# An antibody Fv against a bacterial helix-turn-helix protein

A proline near the start of a short helix sat at the centre of this site, surrounded by aromatic rings from both chains of the starting antibody Fv. It belonged to the target, a bacterial helix-turn-helix protein, which presented serines close by and several arginines and lysines further out.

Target sequence: MENNDFYYTIWRKRRNVKLKEISQAIQISIPSLSRFERKKEINKDAYSYIKEKYDEFIKRYEMSEELCKKN

Starting Fv: VH: EVKLEESGGGLVQPGGSMKLSCAASGFTFSDYTMDWVRQSPEKGLEWVAEISREFDGYAIHYAESVKGRFTVSRDDSKSSVYLQMNSLRAEDTGIYYCSGDYLDYWGQGTLVTVSA VL: QVVLTQSPGIMSASPGEKVTITCSASSSVNDIYWFQQKPGTSPKLWIYSTRFLESGVPARFRGSGSGTSYSLTISRMEAEDAATYYCQQHDDDGTTFGGGTKLEIK

All structures here were computed, and every gain, loss or tie is likewise an estimate rather than a measurement. Binder residues carry HC or LC for the heavy or light chain, and residues without a prefix are the target's. Numbering is sequential along each chain. Each candidate was made from, and compared with, the best design so far, called the baseline.

## CDR-L2 and its surroundings

The first candidate combined HC D104E/LC F52L. The aspartate, in CDR-H3, had formed a salt bridge with R35, while the phenylalanine, in CDR-L2, lay against N43, D45 and A46. Predicted binding was reduced. The glutamate paired with K40 instead, and the leucine reached only N43. Either change could have been responsible.

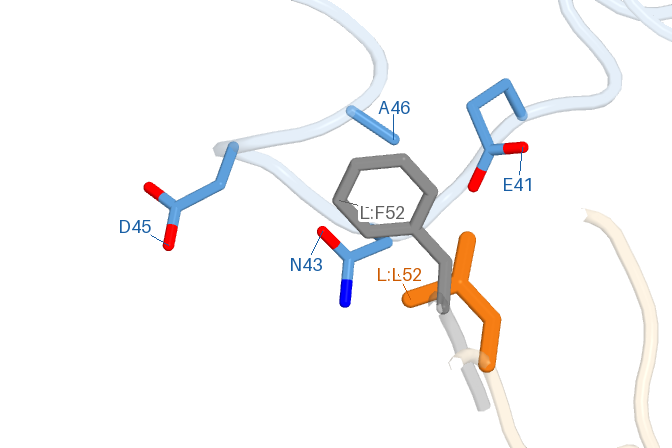
LC F52L beside target N43, D45 and A46, with the old side chain gray, the new one orange and target residues blue. Each close-up shows one of several predicted models, with close polar atoms joined by dashes; the description keeps to bonds found in a majority of the models.

In HC F55S/LC S49W, the CDR-H2 phenylalanine had rested on T9 and K13, and the CDR-L2 serine had hydrogen-bonded to S32. This candidate underperformed badly in silico. The new serine touched only K13, whereas the tryptophan kept the S32 bond and reached I42, A46 and I50. Neighbouring LC contacts with I28 and E41 disappeared, suggesting crowding, although losing the HC ring may also have mattered.

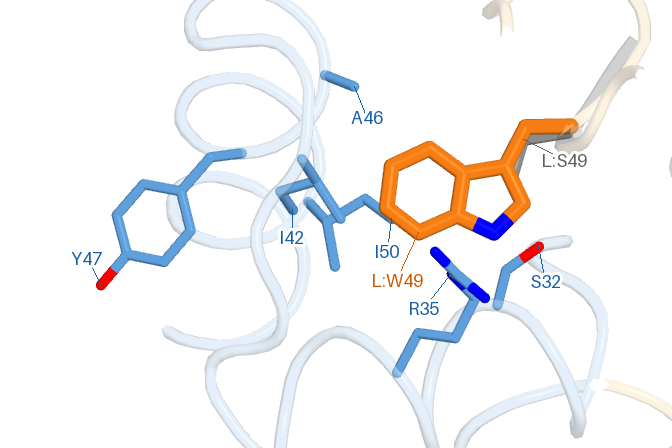
LC S49W with target S32, I42, A46 and I50.

LC S49T/L53T changed the same S32-binding serine along with a leucine that only grazed N43. Predicted binding improved, and both substitutions entered the baseline. LC T49 retained the hydrogen bond and also pressed against S32, while framework residue LC Y48 traded its bond to E41 for contacts with I42 and the N43 backbone. LC T53 still only grazed N43. Threonine's extra methyl may have tightened the fit, but neither substitution was tested alone.

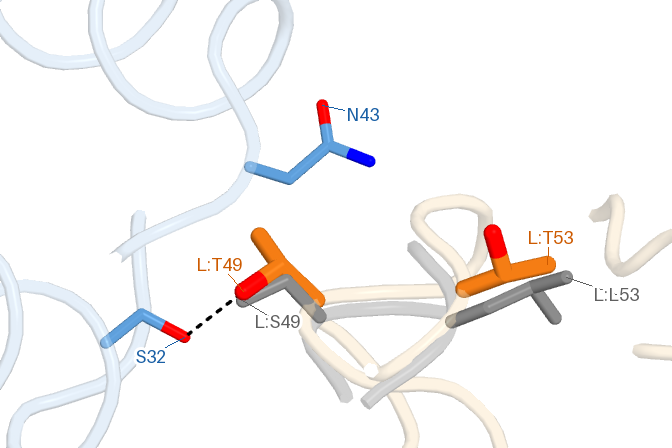
LC S49T/L53T with target S32 and N43.

LC Y33F removed the hydroxyl from a CDR-L1 tyrosine that had leaned on P31 and hydrogen-bonded to the side chain and backbone of S32. It outperformed the baseline in silico and was carried forward. The ring now nestled against P31, S32 and R35. Because S32 had other polar partners, the hydroxyl was perhaps worth less than closer packing.

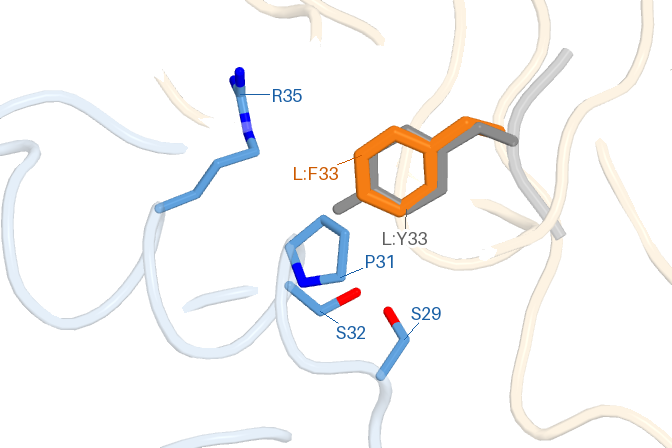
LC Y33F with target P31, S32 and R35.

LC R51E reversed the charge of a CDR-L2 arginine in marginal contact with Y49. Predicted binding was sharply reduced, and the complex could not be modelled reliably. So faint a contact does not explain the loss, though the arginine might have supported the loop or its charge balance.

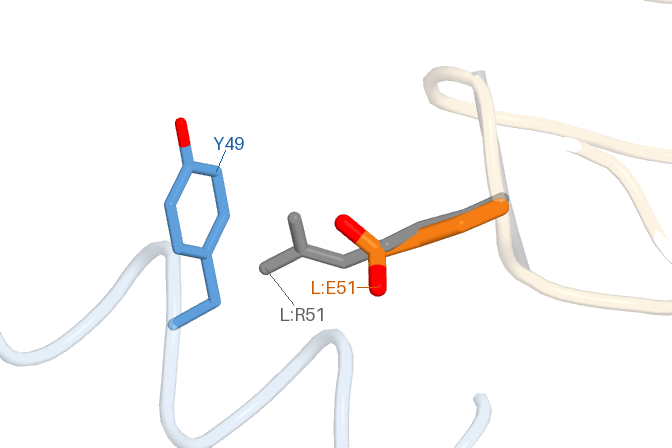
LC R51E, laid onto the earlier design's pose, near target Y49.

LC F52M put a flexible side chain in place of the ring that by now covered N43, D45, A46 and Y49. The substitution was predicted to impair binding. Methionine retained only A46, suggesting that this patch needed a broad, flat partner.

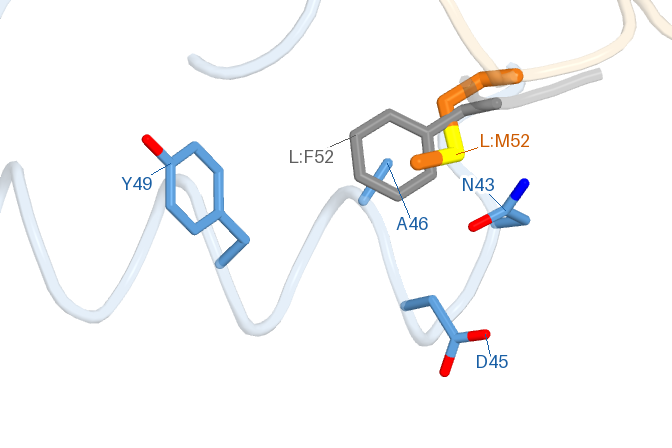
LC F52M with target N43, D45, A46 and Y49.

## Charged and aromatic contacts on both chains

HC D31E lengthened a CDR-H1 aspartate whose backbone had hydrogen-bonded to R38. Predicted binding was essentially unchanged, and the baseline stayed. The glutamate merely brushed K13, so the original bond probably contributed little.

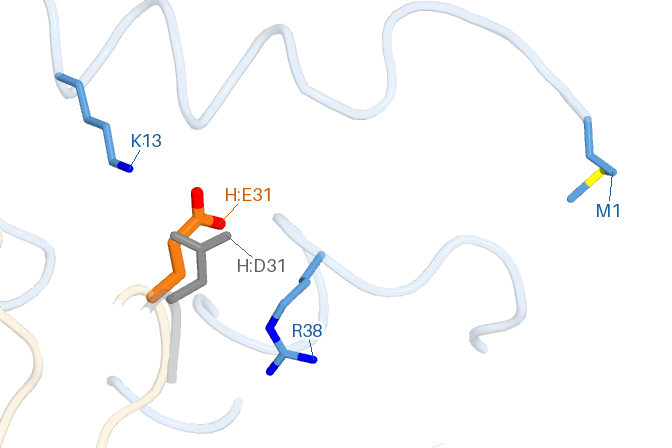
HC D31E with target K13 and R38.

HC D56N neutralized a CDR-H2 aspartate that had formed a salt bridge with R12. The candidate roughly matched the baseline in silico and was not kept. Asparagine scarcely reached K18, but HC D31 paired with K13 and HC F55 moved from R12 to N16 and V17, which may have compensated.

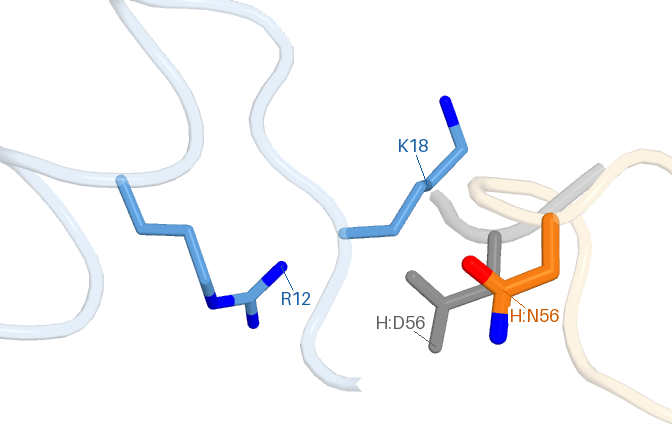
HC D56N with target R12 and K18.

LC D31S shortened a CDR-L1 aspartate that had hydrogen-bonded to the S29 backbone and the hydroxyls of S29 and S32. Predicted binding fell steeply. Serine held only the S29 side chain, and HC contacts with K39 also vanished. A carboxylate can accept several hydrogen bonds and suits the positive end of a helix dipole, which likely made aspartate valuable at this helix start.

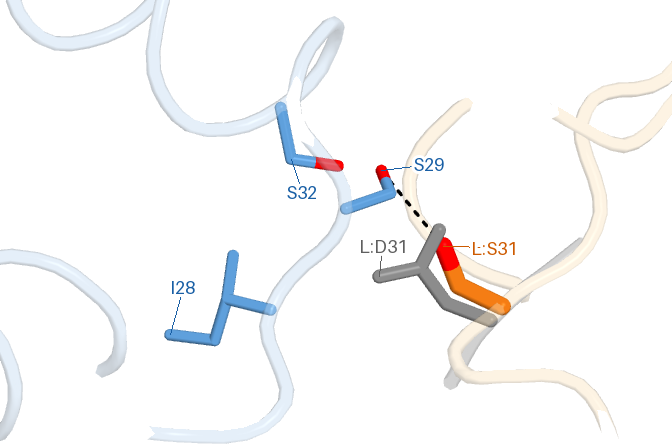
LC D31S with target I28, S29 and S32.

LC F52V placed a small, branched residue where the ring had spanned N43, D45, A46 and Y49. It underperformed by a wide margin in silico. Valine missed D45 and Y49, and LC Y48 lost its bond to the N43 backbone. As with leucine and methionine, an aliphatic side chain seemed unable to cover the patch.

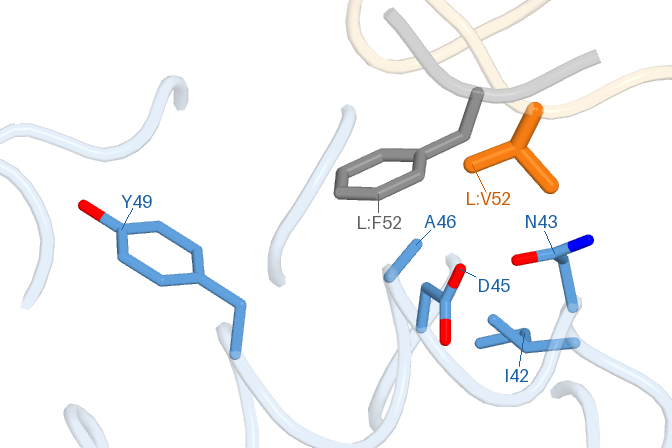
LC F52V with target N43, D45, A46 and Y49.

HC F55Y added a hydroxyl to the CDR-H2 residue then lying against R12 and K13, its backbone bonded to K18. Predicted binding was about the same, so phenylalanine remained. Tyrosine settled on T9 and K13, while CDR-H3 exchanged contacts with K39 for salt bridges to K40. This flank apparently allowed several comparable arrangements.

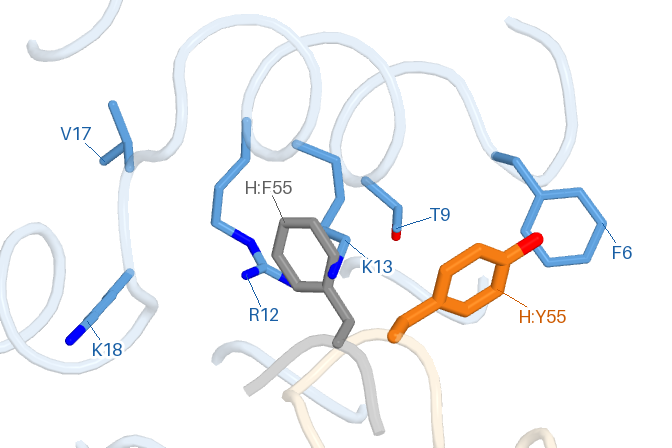
HC F55Y with target T9, R12, K13 and K18.

HC R53E reversed the charge of a CDR-H2 arginine that had paired with E37 while sitting near R12 and R38. It was predicted to improve binding and joined the baseline. The glutamate formed a salt bridge with K13, and HC F55 shifted onto N16, V17 and K18, although HC D56 lost R12. Replacing repulsion with attraction on this basic surface probably outweighed the salt bridges given up.

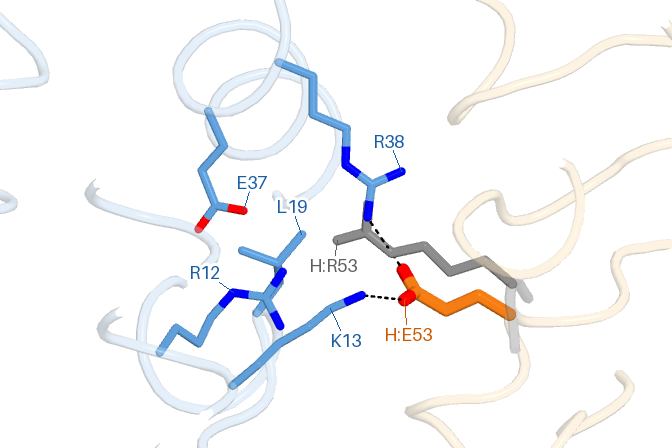
HC R53E with target R12, K13, E37 and R38.

## The loops around the central proline

LC N30A trimmed a CDR-L1 asparagine that had rested against Q27 and I28. Predicted binding was effectively unchanged, and the substitution was not retained. Alanine touched I28 and S29, suggesting that the amide was dispensable.

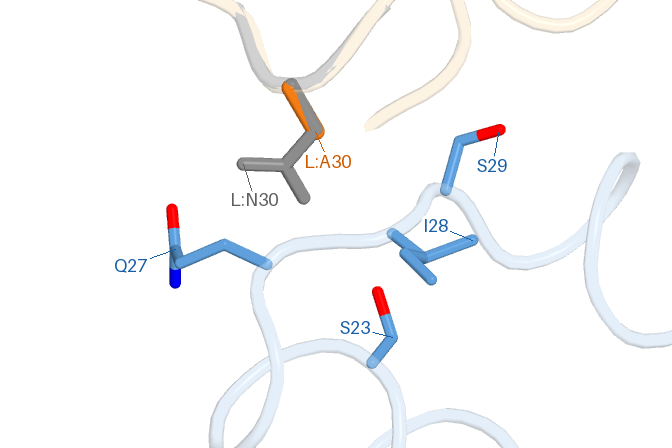
LC N30A with target Q27, I28 and S29.

HC D101N/Y102K altered adjacent CDR-H3 residues. The aspartate had bonded to S34 and paired with R38, and the tyrosine had covered I30, P31 and S34. The pair underperformed in silico. Asparagine kept S34 but lost R38, and lysine touched only P31. The missing salt bridge, the missing ring and a more positive loop facing a basic target were all plausible causes.

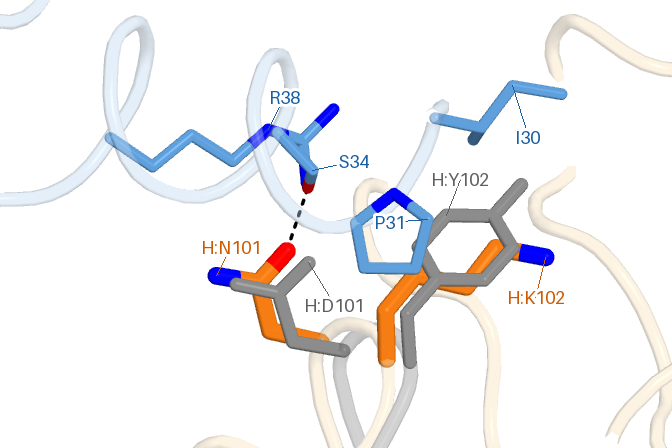
HC D101N/Y102K with target I30, P31, S34 and R38.

HC E53P/LC H90D replaced the glutamate paired with K13 and a CDR-L3 histidine lying against I30 and P31. Predicted binding was greatly reduced. The new proline made no lasting target contact, and the aspartate kept only P31. A broken salt bridge, a constrained loop or a charge beside nonpolar residues could each have contributed.

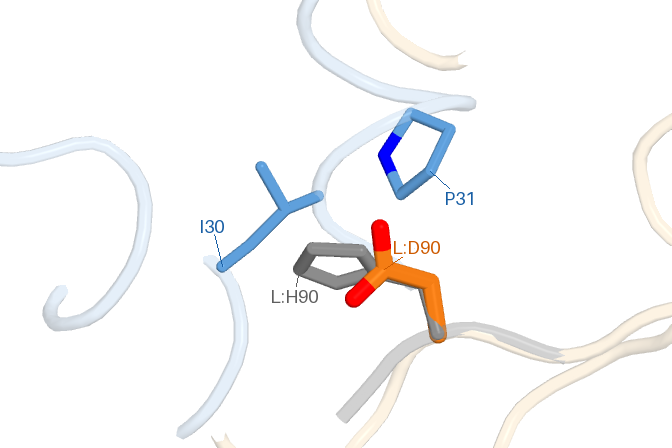
LC H90D with target I30 and P31.

LC N30Y enlarged the asparagine beside Q27 and I28. It performed about as well as the baseline in silico and was not adopted. Tyrosine kept both contacts and added Q24. Taken with alanine, this suggested an edge position fairly indifferent to size.

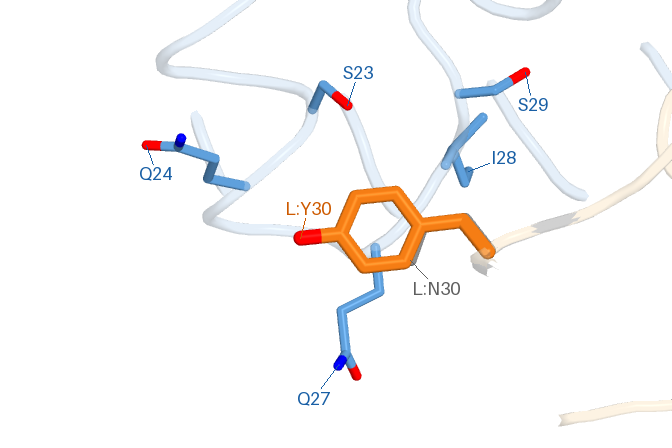
LC N30Y with target Q24, Q27 and I28.

LC N30S/D31T changed that asparagine, still against Q27 and I28, together with the aspartate bonded to S29 and S32. The combination was predicted to impair binding severely. Serine only skimmed S29, threonine kept just the bond to the S29 side chain, and LC F33 lost S32 and R35. The earlier single substitutions pointed to loss of the aspartate as the likelier cause.

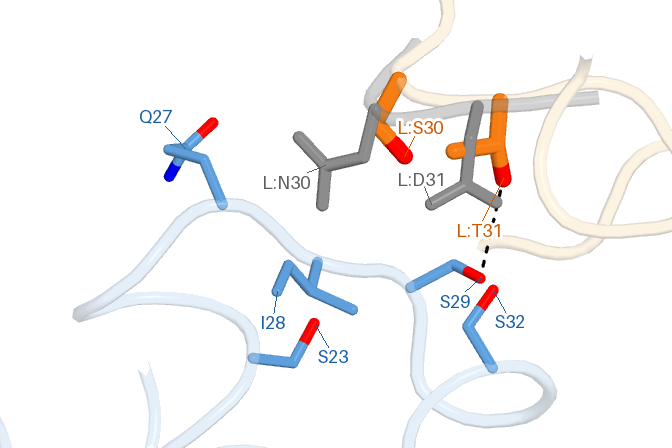
LC N30S/D31T with target Q27, I28, S29 and S32.

## The interface as a whole

The best design carried HC R53E and LC Y33F/S49T/L53T, and it far outperformed the starting Fv in silico, with a confidently modelled interface.

Final Fv: VH: EVKLEESGGGLVQPGGSMKLSCAASGFTFSDYTMDWVRQSPEKGLEWVAEISEEFDGYAIHYAESVKGRFTVSRDDSKSSVYLQMNSLRAEDTGIYYCSGDYLDYWGQGTLVTVSA VL: QVVLTQSPGIMSASPGEKVTITCSASSSVNDIFWFQQKPGTSPKLWIYTTRFTESGVPARFRGSGSGTSYSLTISRMEAEDAATYYCQQHDDDGTTFGGGTKLEIK

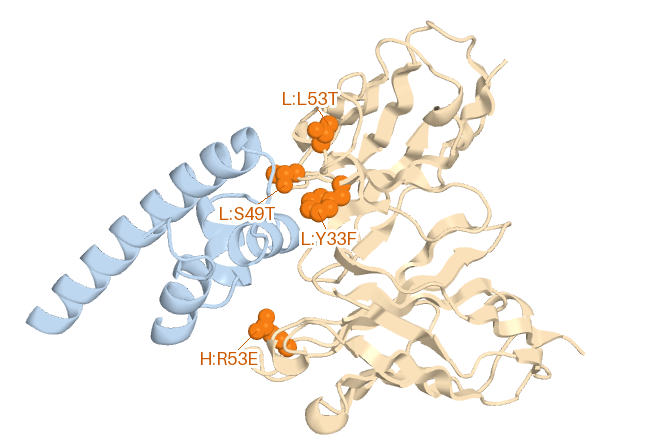
The final complex, with the target pale blue, the binder pale orange and the side chains of HC R53E and LC Y33F/S49T/L53T as orange spheres.

The predictions favored a binder that gripped the helix start from S29 to S32, with LC D31 supplying hydrogen bonds and the rings of LC F33, LC H90 and HC Y102 enclosing P31. The latter two were changed only in pairs, so their individual importance was less certain. Beside S32, the small polar LC T49 was favored in company with LC T53, and the patch from N43 to Y49 preferred the aromatic LC F52.

Across the basic face, the favored design offered acids: HC E53 for K13, HC D101 for R38, and HC D104 and LC E54 for R35. LC N30, HC D31, HC F55 and HC D56 tolerated the single substitutions tried. The predictions argued against removing the LC D31 carboxylate, making LC F52 aliphatic, reversing the charge of LC R51 or keeping an arginine near R12 and R38. More tentatively, they also disfavored a bulky residue at LC position 49.